# Editing a nanobody against an Hpt domain

The target is an Hpt domain-containing protein from Eubacteriales incertae sedis, and the sequence used may be just one domain of it. The site is mostly helical, with a nonpolar patch of leucines and valines bordered by charged side chains. All structures and binding outcomes here are computational estimates, and none has been measured.

Target sequence: MEMKTALALGKAGVDTEAALRRLGGNTMLYEKVLIKFLDDQSFSEIGPALEQDDFETALKAAHTLKGVSANLGMNRLADACARIVSQIRAEKTEEAKTAYPELADAYNAVCAVLADEKADE

Starting nanobody (VHH), the binder: QVQLQESGGGLVQAGGSLRLSCAASGRDSGDSMMGWYRQAPGKERELVATIISKSFAVYADSVRGRFTIARDNAKNTVYLQMNSLNPEDTAVYYCNANVVDDDKDSPDEYWGQGTQVTVSS

Residues are numbered sequentially along each chain, without an antibody numbering scheme. CDR1, CDR2 and CDR3 are the binder's variable loops.

## Design 1: Lys104 to Ser

Q: Lys104, in the binder's CDR3, makes a backbone hydrogen bond to the target's Lys66. What happens if it becomes Ser?

A: Predicted affinity is about the same, so the starting design stays. Ser104 only grazes Lys66. The long, positive side chain seems to contribute little here.

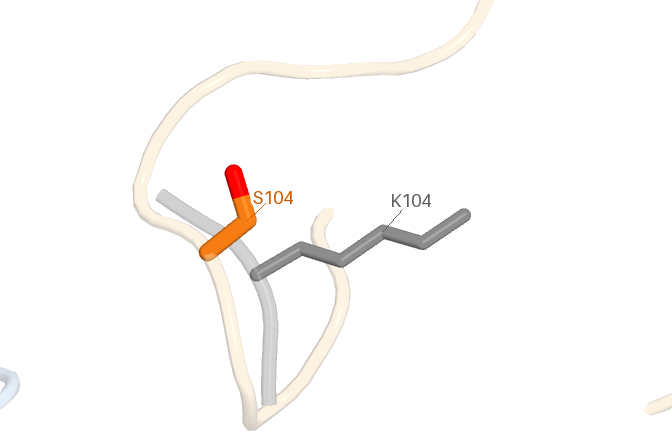
Lys104 to Ser, with the old side chain gray and the new one orange; target residues are blue in the close-ups, but none is near enough to draw here. Dashes in these pictures mark polar contacts in a single prediction; a bond that most other predictions lack is treated as absent in the text.

## Design 2: Phe56 to Ile, Lys104 to Ser and Pro107 to Val

Q: Phe56 in CDR2 lies against the target's Lys36, Phe37, Asp40 and Val68. In CDR3, Lys104 bonds to target Lys66, and Pro107 rests on target Arg22, Ala70 and Asn71. How do Ile, Ser and Val fare in their places?

A: The combination is expected to enhance affinity. It becomes the best design so far, and all three edits carry forward.

Ile56 touches only Lys36, Ser104 has no lasting contact, and Val107 keeps Arg22 and Ala70. The binder's Asp102 loses its salt bridge to target Arg89. These thinner contacts do not explain the gain. Ser104 alone was neutral, which points toward position 56 or 107 without separating them.

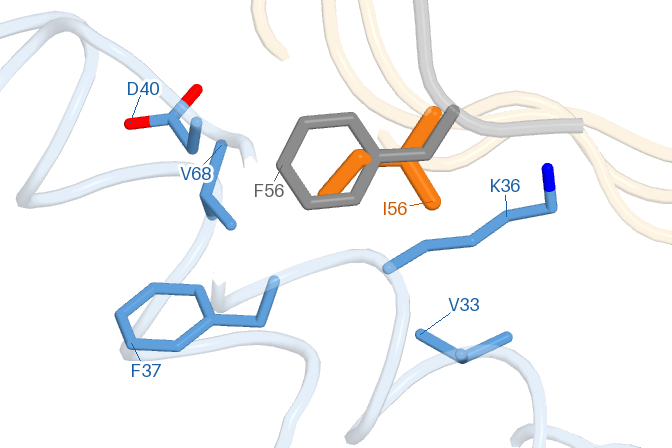
Phe56 to Ile, with target Val33, Lys36, Phe37, Asp40 and Val68.

## Design 3: Met33 to Thr, Ala57 to Trp and Asp103 to Glu

Q: Met33 in CDR1 reaches the target's Arg22, Leu23 and Asn71. Ala57 in CDR2 brushes target Lys36, and Asp103 in CDR3 has no regular partner. What follows from Thr, Trp and Glu at these positions?

A: The design ranks worse and is set aside. Thr33 retains only Asn71, Trp57 makes a backbone hydrogen bond to Lys36, and Glu103 skims target Lys66. In the binder's framework, Tyr37 loses its hydrogen bond and packing with target Gly24.

Thr may be too short to fill the space beside Leu23, though no edit is isolated here.

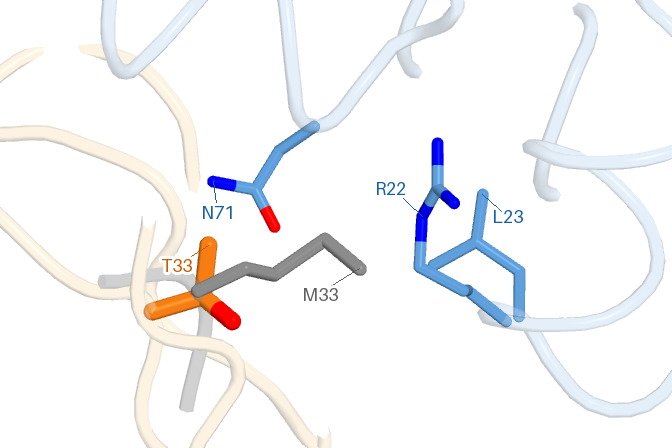
Met33 to Thr, with target Arg22, Leu23 and Asn71.

## Design 4: Ala57 to Ile

Q: The binder's Ala57 has only a glancing contact with target Lys36. What does the larger Ile do?

A: The ranking hardly moves, and Ala stays. Ile57 forms a backbone hydrogen bond to Lys36, as Trp did. Nearby, binder Ile52 gains target Val33, while binder Val58 loses target Lys32. The new bond uses the main chain, so the added bulk probably offers little.

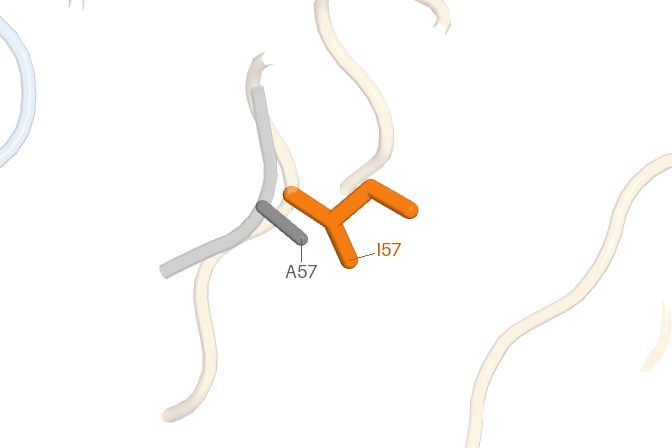
Ala57 to Ile, with no target residue near enough to draw.

## Design 5: Met33 to Tyr

Q: How does an aromatic Tyr compare with the binder's Met33, which lies among target Arg22, Leu23 and Asn71?

A: The predicted effect is strongly negative, so Met is kept. Tyr33 touches target Val68 and Asn71 but leaves Arg22 and Leu23. The binder's Tyr37 loses target Gly24, and its Leu47 loses Leu23.

Flexible, nonpolar Met can bend to fit its neighbors. A rigid ring probably cannot, and may push the framework away. Both Thr and Tyr give up the same partners, suggesting that shape matters as well as size.

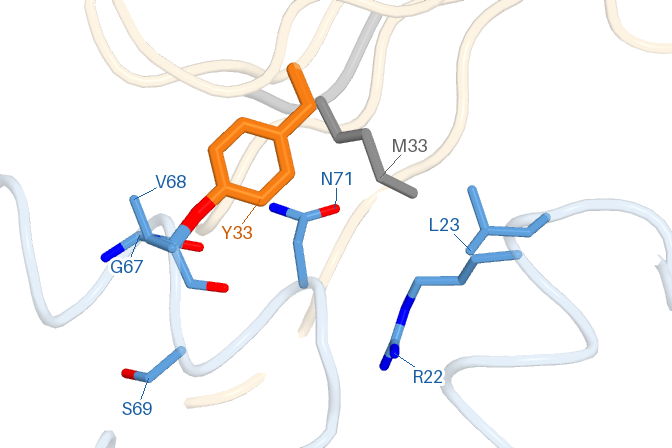
Met33 to Tyr, with target Arg22, Leu23, Gly67, Val68, Ser69 and Asn71.

## Design 6: Val107 to Asp

Q: Val107 in CDR3 sits against the target's Arg22 and Ala70. What is the effect of a negatively charged Asp?

A: This edit is expected to reduce affinity sharply, and it is dropped. Asp107 forms a salt bridge with Arg22 but gives up Ala70. The framework again loses its Tyr37 contact with target Gly24 and its Leu47 contact with target Leu23.

A charged group is costly to remove from water, and the salt bridge apparently cannot repay that cost and the lost packing. Arginine's side chain also offers a nonpolar stretch, which Val may suit better.

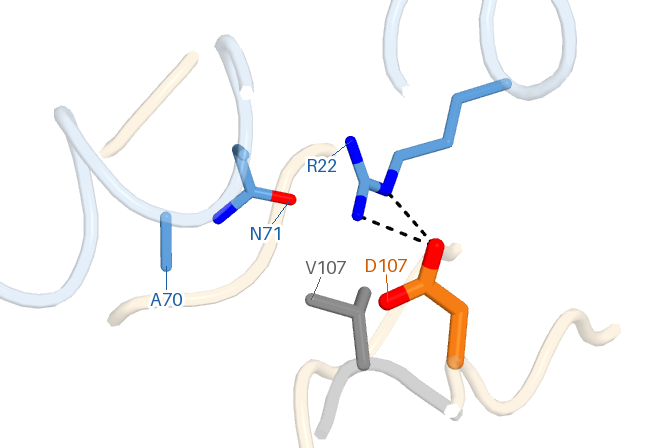
Val107 to Asp, with target Arg22, Ala70 and Asn71.

## Design 7: Asp103 to Trp

Q: Asp103 in CDR3 makes no consistent contact with the target. What happens with Trp in its place?

A: The predicted effect is neutral, and Asp remains. Trp103 finds no lasting partner either, so this position probably faces solvent.

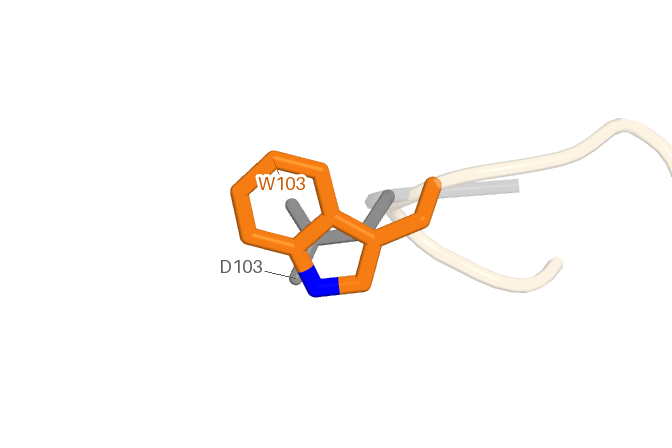
Asp103 to Trp, with no target residue within drawing range.

## Design 8: Ile52 to Leu, Ile56 to Leu and Val107 to Tyr

Q: In CDR2, Ile52 meets the target's Val68 and Leu72, and Ile56 meets its Lys36. Val107 in CDR3 touches target Arg22 and Ala70. How does the binder fare with Leu at the first two positions and Tyr at the third?

A: It ranks far worse, and none of the edits is kept. Leu52 adds target Val33 and Leu56 adds Val68, but Tyr107 holds only Arg22. Binder Asp31 loses its hydrogen bond to target His63, Met33 loses Arg22, and Tyr37 loses its bond to target Gly24.

Tyr107 may be too bulky for its spot, and like Asp it leaves Ala70. The leucines could also be responsible.

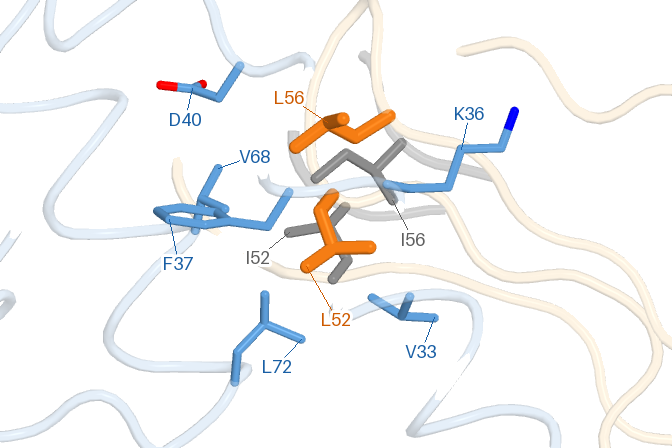
Ile56 to Leu and Ile52 to Leu, with target Val33, Lys36, Phe37, Asp40, Val68 and Leu72.

## Design 9: Val58 to Leu, Asn98 to Met and Asp102 to Leu

Q: Val58 in CDR2 nestles among target Leu29, Lys32, Val33 and Lys36. In CDR3, Asn98 touches target Arg22, while Asp102 hydrogen-bonds to target His63 and, through the backbone, to Lys66. What comes of Leu, Met and Leu, respectively?

A: A large drop in affinity is predicted, and the edits are discarded. The binder cannot be placed reliably, so there are no new contacts to read. Leu58 might crowd a snug site, or Leu102 might be unsuited to polar neighbors, but the cause is unresolved.

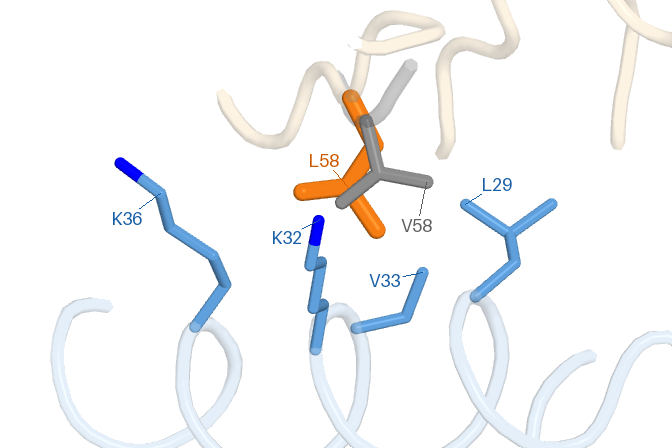
Val58 to Leu, with target Leu29, Lys32, Val33 and Lys36.

## Design 10: Ser55 to Arg

Q: Ser55 in CDR2 hydrogen-bonds to the target's Asp40. What does a positively charged Arg change?

A: The design ranks about level with the best design so far, which keeps Ser. Arg55 leans on target Gln41 and forms no salt bridge with Asp40. It seems to trade one modest contact at the rim for another.

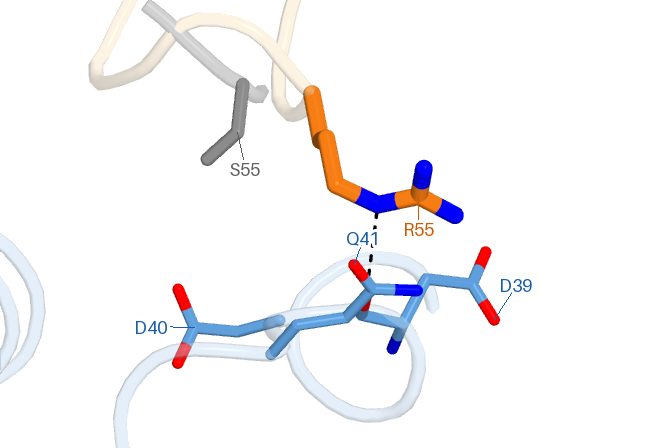
Ser55 to Arg, with target Asp39, Asp40 and Gln41.

## Design 11: Ile52 to Thr, Val100 to Ile and Asp103 to Glu

Q: The binder's Ile52 covers target Val68 and Leu72, Val100 in CDR3 touches target Ala70, and Asp103 has no steady partner. How do Thr, Ile and Glu perform there?

A: The predicted effect is heavily negative, so nothing carries forward. The model yields no trustworthy arrangement of the complex. Putting a smaller, polar Thr on a nonpolar patch is a plausible cause, as is crowding by Ile100. Glu103 seems less likely, since that position tolerated Trp.

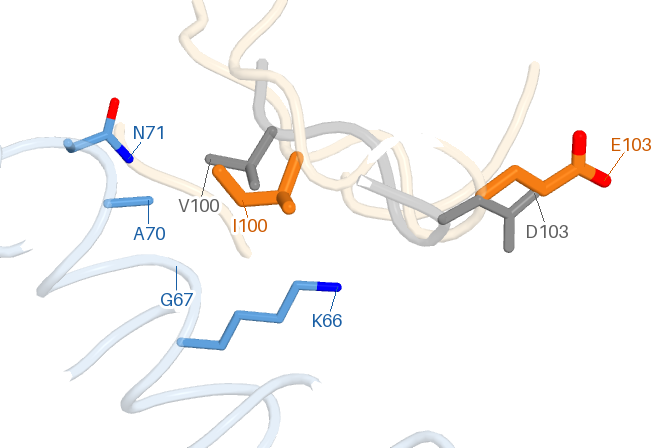
Val100 to Ile and Asp103 to Glu, with target Lys66, Gly67, Ala70 and Asn71.

## Design 12: Asp103 to Gly

Q: What if the binder's Asp103, which lacks a regular target contact, loses its side chain by becoming Gly?

A: Expected affinity is essentially unchanged, and the edit is not adopted. Gly103 also stays clear of the target. Similar results for Asp, Trp and Gly suggest that this side chain matters little.

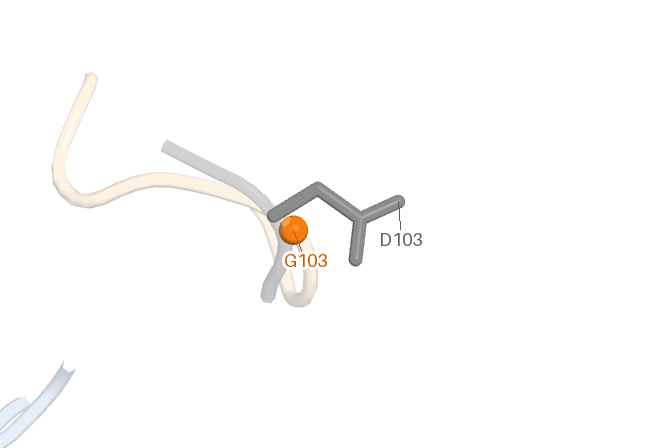
Asp103 to Gly, with no target residue close enough to show.

## Design 13: Asn98 to Trp

Q: Asn98 in CDR3 rests against the target's Arg22. How does a large Trp compare?

A: It ranks about the same, so Asn stays. Trp98 lies against Arg22, hydrogen-bonds to that residue's backbone and makes a backbone hydrogen bond to target Asn71. Binder Asp102 regains its salt bridge to target Arg89. There appears to be room for the ring, but the added contacts bring no clear predicted benefit.

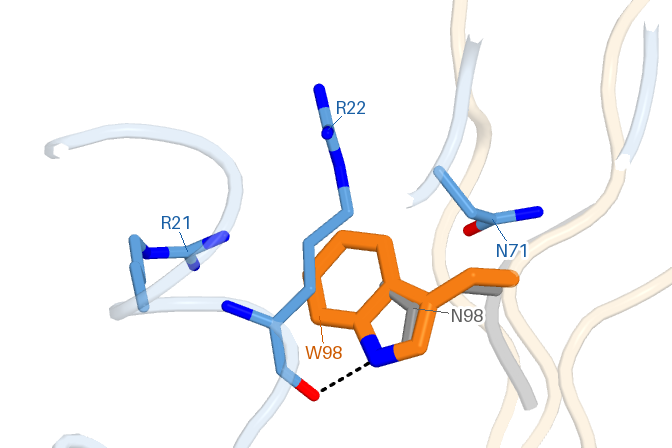
Asn98 to Trp, with target Arg21, Arg22 and Asn71.

## Design 14: Asp105 to Thr

Q: Asp105 in CDR3 sits close to the target's Asp79, which is also negative. What happens when it becomes Thr?

A: The predicted effect is positive. Thr105 is carried forward, making this the best design so far. It hydrogen-bonds to Asp79 and rests against target Ala78. Along the same loop, Val100 gains target Gly67, Asp102 pairs with target Arg89, and Ser104 makes a backbone hydrogen bond to target Lys66.

The likely reason is that repulsion gives way to a good match: Thr offers a hydroxyl for the acid and a methyl for the alanine. The other gains also appear in designs that did not improve, so they are weaker explanations.

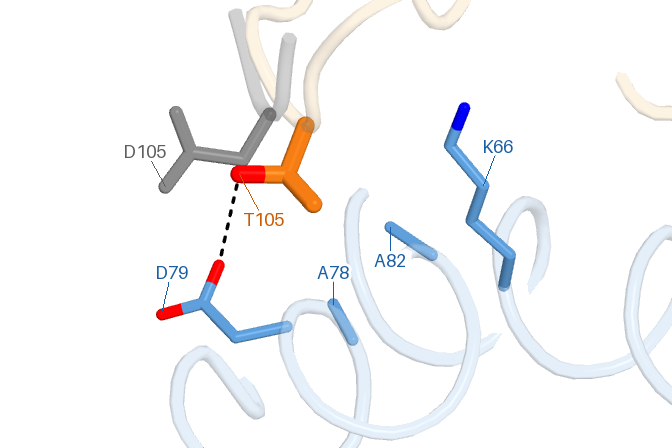
Asp105 to Thr, with target Lys66, Ala78, Asp79 and Ala82.

## Design 15: Asn98 to His

Q: The binder's Asn98 now touches target Arg22 and has a backbone hydrogen bond to target Asn71. What does His do here?

A: No appreciable change in affinity is expected, and Asn is retained. His98 makes the same contacts. Asn, His and Trp all seem able to lie against Arg22, and the backbone bond needs no particular side chain.

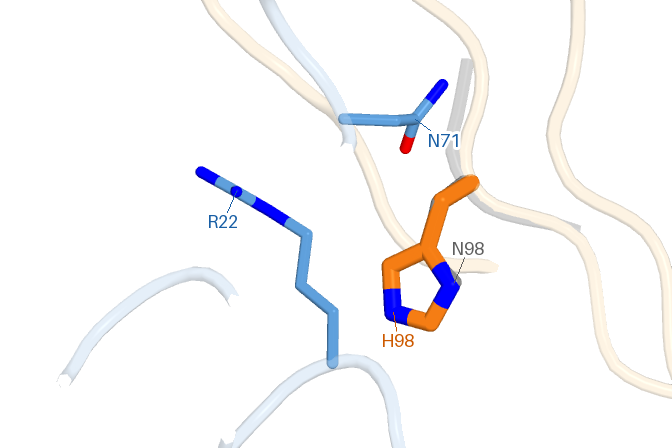
Asn98 to His, with target Arg22 and Asn71.

## The resulting nanobody

Design 14 is the best overall. It carries Phe56 to Ile, Lys104 to Ser, Asp105 to Thr and Pro107 to Val. It ranks far better than the start, and its interface is predicted with confidence.

Final sequence: QVQLQESGGGLVQAGGSLRLSCAASGRDSGDSMMGWYRQAPGKERELVATIISKSIAVYADSVRGRFTIARDNAKNTVYLQMNSLNPEDTAVYYCNANVVDDDSTSVDEYWGQGTQVTVSS

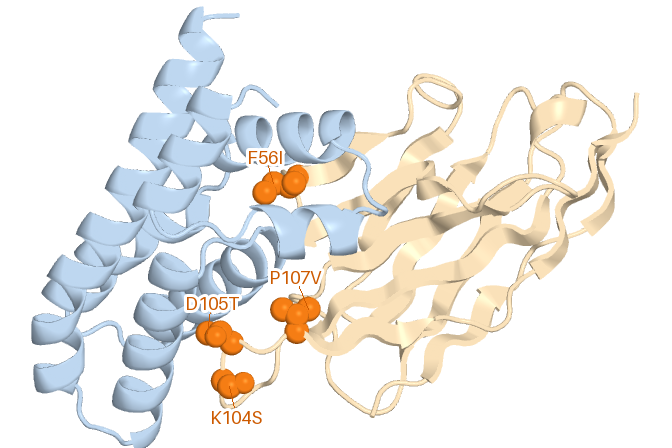
The whole final complex, with the target pale blue, the binder pale orange and the side chains that differ from the start as orange spheres.

## What this target wants from a binder

The predictions favor well-fitted nonpolar side chains at the center. Flexible Met33 suits the space by target Arg22, Leu23 and Asn71, and compact Val107 suits Arg22 and Ala70. Binder Ile52 covers target Val68 and Leu72, Ile56 meets Lys36 and Phe37, Val58 sits by Leu29 and Val33, and Val100 meets Gly67 and Ala70. These last four were edited only in combinations, so their individual needs are less certain.

Around that center, the predictions favor a small, neutral hydrogen-bond donor, Thr105, facing target Asp79. The final model also pairs binder Asp102 with target Arg89, Asp61 with Lys32, and Asp31 with His63, while CDR3 makes backbone bonds to Lys66. Binder positions 55, 57, 98, 103 and 104 tolerate the single edits tried, with no clear gain.

The predictions argue against Tyr at binder position 33, Asp at 107 and a negative charge beside target Asp79. They also argue against disturbing the framework, since every design that loses the bond from binder Tyr37 to target Gly24 ranks worse, whatever it gains elsewhere.